Reading an antibody interface one swap at a time: a DUF1905 domain-containing protein

The target is a DUF1905 domain-containing protein from Bacteroidota, and the binder is an antibody Fv, a heavy and a light variable domain. All structures and binding outcomes here come from computation, not from experiment.

Target sequence: MTEERLLTDKTAVLEKFRGKGGWTFVRLPEIAPKKNSPFGWVRVRGTIDHYKIRSYHLQSMGNGMLFLPVKAGIRNTLKKQAGDIVRIILYEDNTPTEIPEELKHCLQDVPGVYEAFLSYSNGEKKTLINWIYTAKTDKTKVERIVKTINEIHQKIK

Starting binder, heavy then light: VH: QVQLVQSGAEVKKPGASVKVSCKVSGYILILLIFHWVRQAPGKGLEWMGGFDPAPEITIYAQKFQGRVTMTEDTSTDTAYMELSSLRSEDTAVYYCATQRDDDDIGFRLDPWGRGTLVTVSS VL: QSALTQPPSASGSPGQSVTISCTGTSSNIGDKSYVSWYQQHPGKAPKLMIYEDSKRASGVPDRFSGSKSGNTASLTVSGLQAEDEADYYCSSYDENLNAVVFGTGTKVTVL

The two are predicted to dock like this:
Amino acid sequence: MTEERLLTDKTAVLEKFRGKGGWTFVRLPEIAPKKNSPFGWVRVRGTIDHYKIRSYHLQSMGNGMLFLPVKAGIRNTLKKQAGDIVRIILYEDNTPTEIPEELKHCLQDVPGVYEAFLSYSNGEKKTLINWIYTAKTDKTKVERIVKTINEIHQKIK
Amino acid sequence: QVQLVQSGAEVKKPGASVKVSCKVSGYILILLIFHWVRQAPGKGLEWMGGFDPAPEITIYAQKFQGRVTMTEDTSTDTAYMELSSLRSEDTAVYYCATQRDDDDIGFRLDPWGRGTLVTVSS
Amino acid sequence: QSALTQPPSASGSPGQSVTISCTGTSSNIGDKSYVSWYQQHPGKAPKLMIYEDSKRASGVPDRFSGSKSGNTASLTVSGLQAEDEADYYCSSYDENLNAVVFGTGTKVTVL
Repeated sequence: MTEERLLTDKTAVLEKFRGKGGWTFVRLPEIAPKKNSPFGWVRVRGTIDHYKIRSYHLQSMGNGMLFLPVKAGIRNTLKKQAGDIVRIILYEDNTPTEIPEELKHCLQDVPGVYEAFLSYSNGEKKTLINWIYTAKTDKTKVERIVKTINEIHQKIK
Repeated sequence: QVQLVQSGAEVKKPGASVKVSCKVSGYILILLIFHWVRQAPGKGLEWMGGFDPAPEITIYAQKFQGRVTMTEDTSTDTAYMELSSLRSEDTAVYYCATQRDDDDIGFRLDPWGRGTLVTVSS
Repeated sequence: QSALTQPPSASGSPGQSVTISCTGTSSNIGDKSYVSWYQQHPGKAPKLMIYEDSKRASGVPDRFSGSKSGNTASLTVSGLQAEDEADYYCSSYDENLNAVVFGTGTKVTVL
């Protein structure tokens, strides 16, 4: 299989959208959107300074340009804010889905659910995993795991 | 197979708001991007916007900016579209339609809900 | 003022072919933009027929075919049957608007 393609390695200044939303972000004019849709985000992995990211979405600015949102959790860890400089190293994330052992064990505990989960596309599996593991609390993470299991189990009954 | 069940027809006066629901079954809601498309009587299809639940991203067609809100409730597997400051020209059938939230599957809207007629009259 | 232009109507006799054009610009059709086609019977929701210019959706008969050249996409319905009488809409993503756009619609009549 082809290795992940490097998309960018640069330093950039964290910017903040003025007015509505207040997003903190980095512009990525060098990276083209992948899908032919308003939701034409690109899935990436790499680093923001020393902070590792996986299955992270570049989002559309609505003018053919993508941006990297730098969420509050990341900024708090890096102790950085709008106006500060970060080093961004990004690869397109086309790797096979890595299933966290916790999730795998949970899926295996219900008959047929793990096999059904594996039948989802690579992108769908990555989306589910990212949704579960970006939960802000352990309670929410567990609720998302349970909901995923229940939805799959109901489908295969 | 994904099924989309929309709320029933509504009659509204100008200036009111309407909130149309779209309940999904047969698929995990967060794997679907919800699009809202309306069709005035005898007219063509008009895209209003969409909502991607993971990551939470909303994009509205420019015409509806400021009047439309698209949300969802993962506890009830239901997507919502609310349109405010209704006018008579907002009379239309409002459809929800889904796109798989998957970069390995090309963009397309499938399936569609059966539509919700919203009539705005004085 | 739709971004994609279709003829308002087209007709053919049973067993014949009808071709519907969908003309746009480089921002919504063209080399890298995919076109989809939807069929809508009266009082019903649209149904996906063709995606990615020429791929048939599941369960769509092979008498429906799509193609694209330059900024024009085409849907051909061969071997026309009575149930093919419907409105047909093309659709694509317009990168300048960052929006899904639909064609003006074509009513197909089976004579």

Binder residues carry the prefix H: or L:, and residues without a prefix belong to the target. Numbering runs sequentially along each chain, so it will not match standard antibody schemes.

The starting design sits across two neighboring surfaces. Heavy CDR1 lies on a helix: H:Y27, H:I28, H:I30 and H:L31 cover Y120, E124, T127, L128 and W131. Heavy CDR2 and the light chain close around a loop running from P33 to W41, where F39 and P38 offer greasy surface and N36 offers polar groups. Heavy CDR3 bridges the two with charge: H:R100 pairs with E124, and H:D103 with R43. As we go, try guessing each outcome from the chemistry before reading on.

The first candidate carries two light CDR1 swaps, L:S33Y and L:Y34K. Bearing them, the binder is predicted to bind the target with about unchanged strength. L:S33 only grazes N36, while the tyrosine packs against it. At 34, the lysine keeps both the packing on N36 and the backbone hydrogen bond to it, but neighboring L:K32 loses its own backbone hydrogen bond there. Gains and losses plausibly cancel. The baseline stays the starting design.

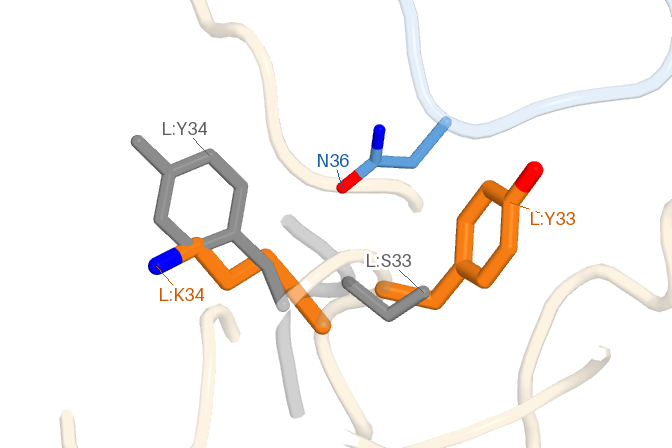
Close-up of L:S33Y and L:Y34K beside target residue N36, with the old side chains gray, the new ones orange and the target blue. The close-ups each come from a single predicted structure, whose polar contacts are dashed; the text follows the consensus of the predictions, so the two can differ.

Next, in heavy CDR3, comes H:D104N, which removes a negative charge. It is predicted to be roughly binding-neutral. The aspartate has only light contact with N122 and G123, and the asparagine has only light contact with K34. A side chain this loosely engaged probably has little to lose. The swap is not carried forward.

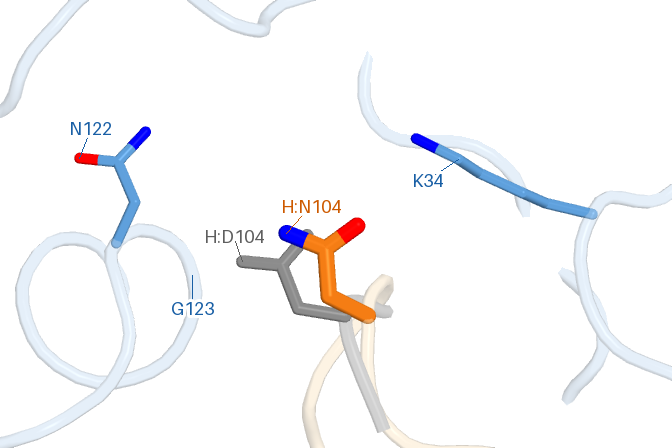
Close-up of H:D104N with target residues K34, N122 and G123.

Now the helix-facing CDR1, with H:I28S and H:I30M together. If we introduce this pair, what we will see, according to the prediction, is nearly steady binding. H:I28 packs on L128, T148 and E151, and serine keeps only faint contact with L128 and E151. H:I30 packs on L128 and W131, and methionine holds on to W131 alone. Methionine is still large and greasy, which may help the pair hold level. The baseline is unchanged.

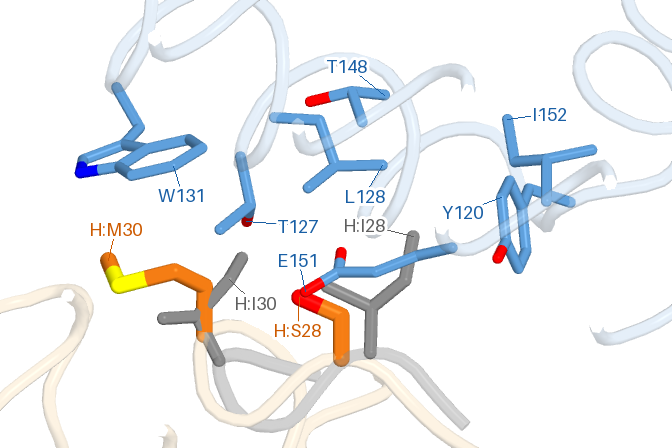
Close-up of H:I28S and H:I30M with target residues including L128, W131, T148 and E151.

The same position gets an acid in the next candidate, H:I30D. Introduced into this binder, it is predicted to be a large setback for binding. The aspartate still packs on W131 and even gains a hydrogen bond to it, but contact with L128 is gone. The likely reason is that a charged group is a poor replacement for a greasy one against this patch, and one hydrogen bond does not make up for it. We keep the isoleucine.

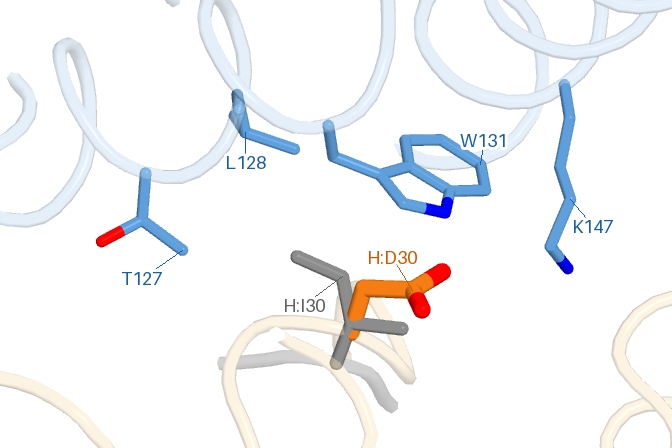
Close-up of H:I30D with target residues T127, L128, W131 and K147.

Two neighbors change next: H:I30T and H:L31F. The double variant is predicted to lose a great deal of affinity for the target. In the baseline, H:L31 packs on Y120, E124, T127 and L128, beside H:I30 on L128 and W131. For the new threonine and phenylalanine, the model cannot place either side chain reliably, so contacts cannot explain the result, and this candidate alone cannot say which swap is responsible. Neither is kept.

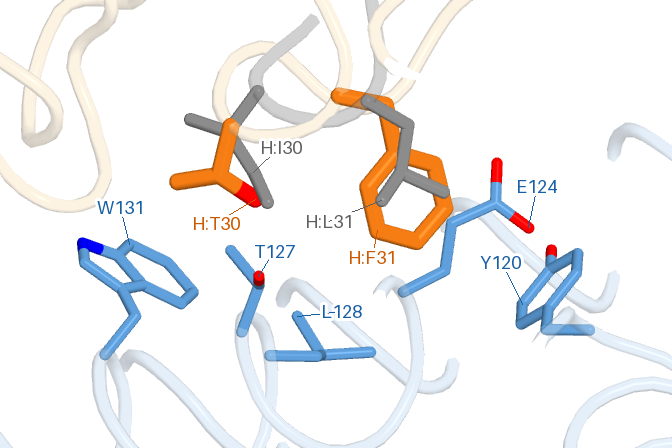
Close-up of H:I30T and H:L31F with target residues Y120, E124, T127, L128 and W131.

The next candidate combines H:L31W in CDR1 with H:D52E in CDR2. Bearing both, the binder is predicted to bind the target far less strongly. The tryptophan keeps all of leucine's contacts and adds a hydrogen bond to the backbone of E124. The glutamate still packs on F39, but trades the aspartate's hydrogen bond to W41 for one to the backbone of G40. Several contacts elsewhere are gained, and H:Y27 loses its packing on Y120. The contact list does not explain so large a drop, and the two swaps cannot be separated. Both are dropped.

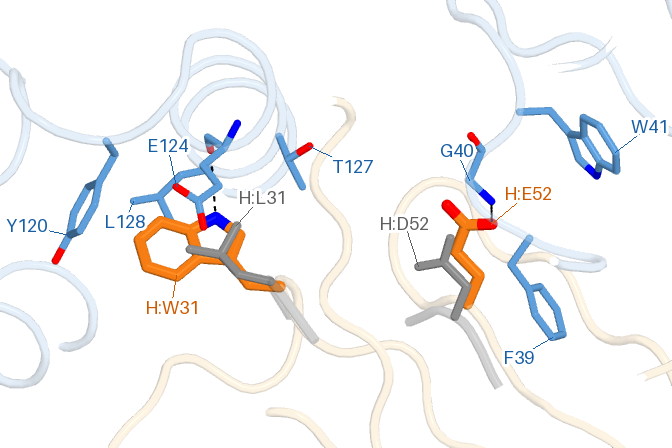
Close-up of H:L31W and H:D52E with target residues including F39, W41, Y120, E124 and L128.

Here H:I30T is tried by itself. It is predicted to be a heavy loss for binding. Threonine still packs on W131 but no longer on L128, and H:Y27 comes away from Y120, while H:T74 picks up W131. Methionine, tried earlier alongside another swap, also gives up L128 without a clear penalty, so that contact alone is not the answer. Threonine's smaller, more polar side chain is the likelier problem. Isoleucine stays.

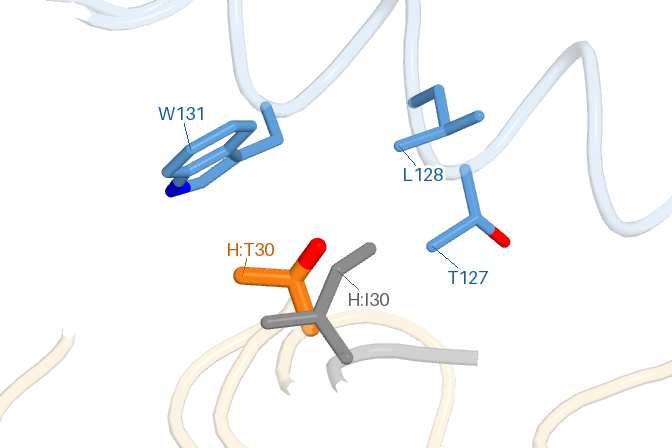
Close-up of H:I30T with target residues T127, L128 and W131.

We return to CDR2 with H:D52F, paired with H:I105T in CDR3. If we introduce them, what we will see is tighter binding, by prediction. The aspartate packs on F39 and hydrogen-bonds to W41; the phenylalanine gives up that bond and packs on P38, F39 and W41. H:I105 merely grazes E124, whereas H:T105 forms a backbone-to-backbone hydrogen bond with N36. The whole pose shifts as well, so credit cannot be divided, but an aromatic ring among P38, F39 and W41 is a sensible match. Both swaps are carried forward as the new baseline.

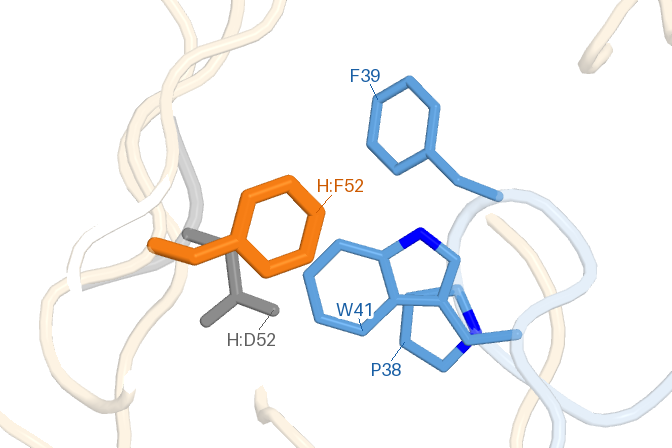
Close-up of H:D52F with target residues P38, F39 and W41.

On that new baseline come H:D104L and L:Y34E. Introduced into this binder, they are predicted to be a setback for binding. H:D104 makes light contact with K34 and N36, and leucine makes no lasting contact. L:Y34 packs on K35 and N36 and hydrogen-bonds to N36; glutamate keeps only the packing on K35. The backbone hydrogen bond between H:T105 and N36 also disappears. Weaker engagement of N36 is a plausible cause, though the swaps are not separated. Neither is kept.

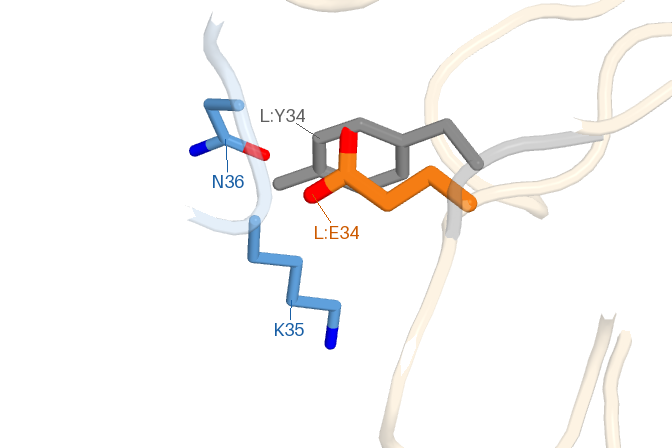
Close-up of L:Y34E with target residues K35 and N36.

A single light-chain swap follows, L:K32Y. The variant is predicted to lose affinity for the target. Lysine here only skims K35, while tyrosine packs on P33. More contact with a worse outcome is a useful warning: the contacts do not explain this one. The lysine stays.

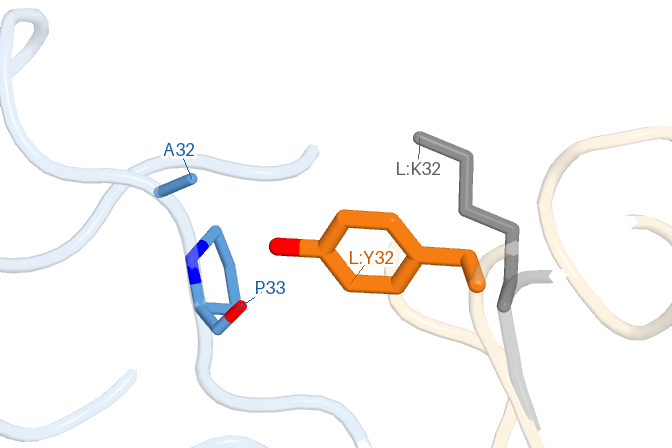
Close-up of L:K32Y with target residues A32 and P33.

Next are H:A54K in heavy CDR2 and L:N98T in light CDR3. Bearing these swaps, the binder is predicted to bind the target much less strongly. The lysine keeps alanine's packing on W131 and adds T127. L:N98, by contrast, packs on S60 and hydrogen-bonds to both its side chain and its backbone, and threonine only grazes the area. Further hydrogen bonds vanish: L:Y93 to S60, L:E95 to G64 and H:T105 to N36. Losing this polar network probably contributes, but the pair cannot be split. Both are rejected.

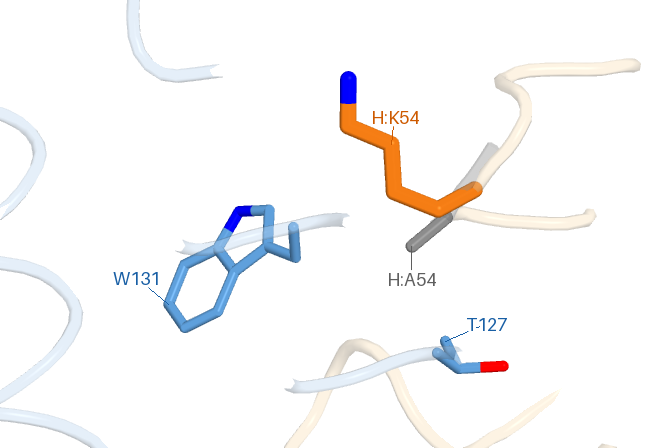
Close-up of H:A54K with target residues T127 and W131.

Now H:P55D in CDR2 joins H:F107G in CDR3. Together they are predicted to be a gain for binding. Proline scarcely meets H57, while aspartate hydrogen-bonds to it. Position 107 has no lasting target contact before or after. Elsewhere H:D101 forms a salt bridge with R43 and H:I33 reaches W41, while H:F52 loses F39, H:I30 loses L128 and H:I28 loses Y120. The new polar contact with H57 may help, though the pairing leaves that unproven. Both swaps join the baseline.

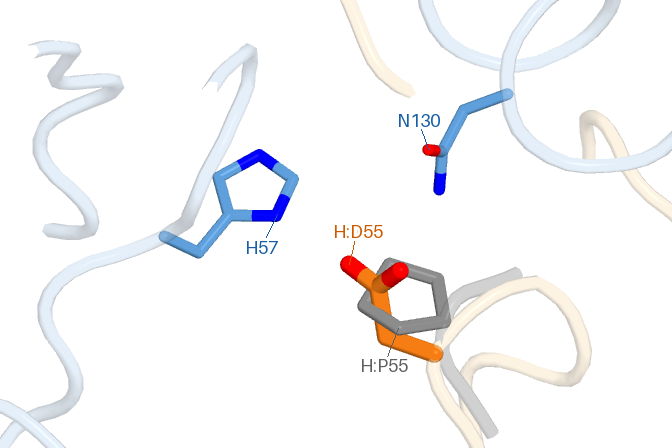
Close-up of H:P55D with target residues H57 and N130.

The salt bridge that has just appeared is tested directly by H:D101N. If we introduce it, what we will see is tighter binding, again as a prediction. Asparagine gives up the pairing with R43 and only brushes E124 and T127. Yet H:F52 packs on F39 again, and the backbones of H:D104 and H:T105 both hydrogen-bond to N36, at the cost of H:I33 on W41. Removing a negative charge near acidic E124 may be part of the benefit. The asparagine is carried forward.

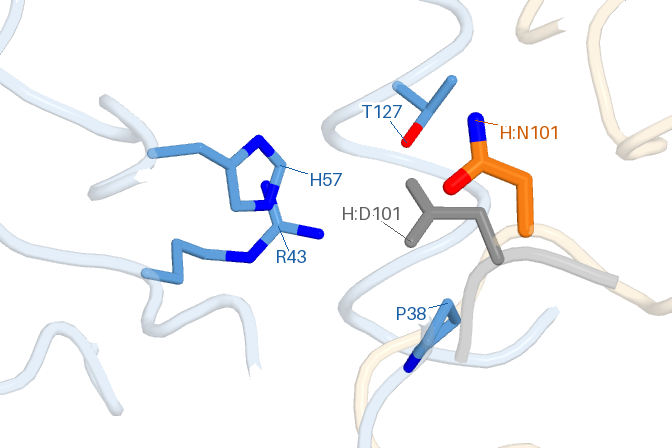
Close-up of H:D101N with target residues P38, R43, H57 and T127.

The charge comes back in the next candidate, H:N101E, together with H:R100H. Introduced into this binder, the pair is predicted to be a severe setback for binding. The glutamate looks busy: a salt bridge with R43, hydrogen bonds to H57 and T127, and packing on T127. The histidine hydrogen-bonds to E124, which the arginine only lightly touches. Meanwhile H:I33 leaves P38, H:H35 leaves F39 and H:I57 leaves W41. Lost packing on the greasy loop may outweigh the new polar contacts. The baseline keeps H:R100 and H:N101.

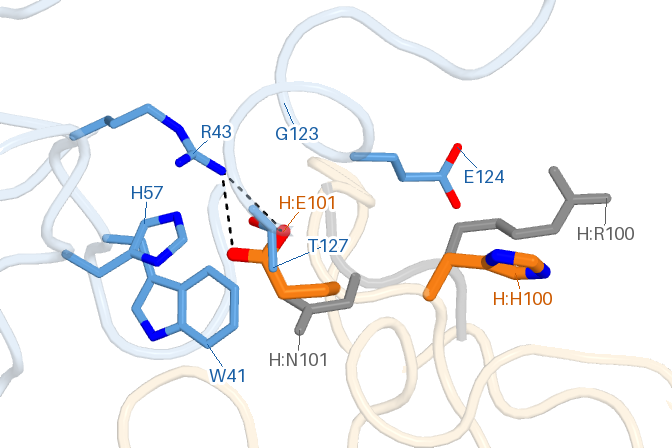
Close-up of H:R100H and H:N101E with target residues including R43, H57, E124 and T127.

The last candidate pairs H:G26L with H:F52Q. This variant is predicted to lose a great deal of affinity for the target. Leucine at 26 gains only a faint touch on K155, where glycine has no lasting contact. Glutamine still packs on F39 but not on W41, and several neighbors rearrange. Replacing an aromatic ring with a polar chain probably hurts here, though H:G26L is not ruled out as a contributor. Neither swap is kept.

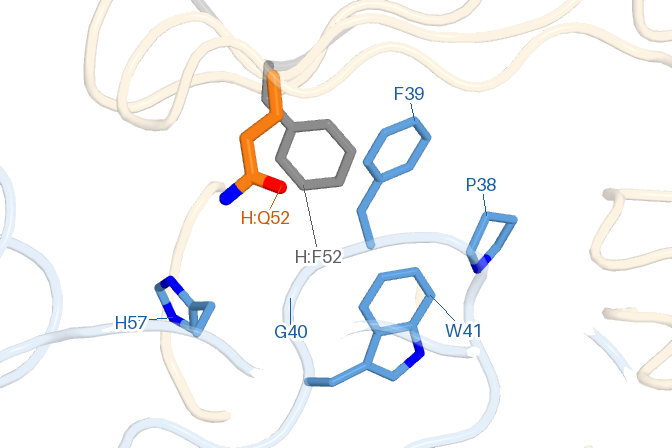
Close-up of H:F52Q with target residues P38, F39, G40, W41 and H57.

The overall best is therefore the baseline with H:D52F, H:I105T, H:P55D, H:F107G and H:D101N, predicted to bind far more strongly than the starting design.

Final binder, heavy then light: VH: QVQLVQSGAEVKKPGASVKVSCKVSGYILILLIFHWVRQAPGKGLEWMGGFFPADEITIYAQKFQGRVTMTEDTSTDTAYMELSSLRSEDTAVYYCATQRNDDDTGGRLDPWGRGTLVTVSS VL: QSALTQPPSASGSPGQSVTISCTGTSSNIGDKSYVSWYQQHPGKAPKLMIYEDSKRASGVPDRFSGSKSGNTASLTVSGLQAEDEADYYCSSYDENLNAVVFGTGTKVTVL

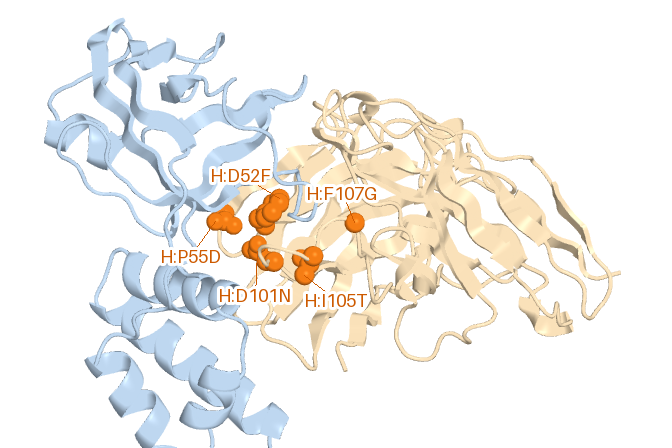
The whole final complex, with the target pale blue, the binder pale orange and the side chains that differ from the start shown as orange spheres.

What, then, do the predictions favor against this target? On the helix, keep a large greasy side chain at H:30 facing W131: isoleucine serves, methionine is tolerated alongside H:I28S, and aspartate and threonine are costly. Keep H:L31 too, since both candidates that change it do badly, though never in isolation. At the F39 and W41 loop, favor an aromatic at H:52; phenylalanine appears in the gain, glutamate and glutamine in losses, always with a partner swap. Let the heavy CDR3 backbone meet N36, and keep L:Y34 and L:N98 for their polar contacts with N36 and S60, remembering that their swaps were never tested alone. Aspartate at H:55, near H57, is promising on the same terms. At H:101, prefer neutral asparagine to an acid, even though an acid can reach R43. Above all, do not just count contacts: L:K32Y and H:N101E both add them, and both belong to candidates predicted to bind less well.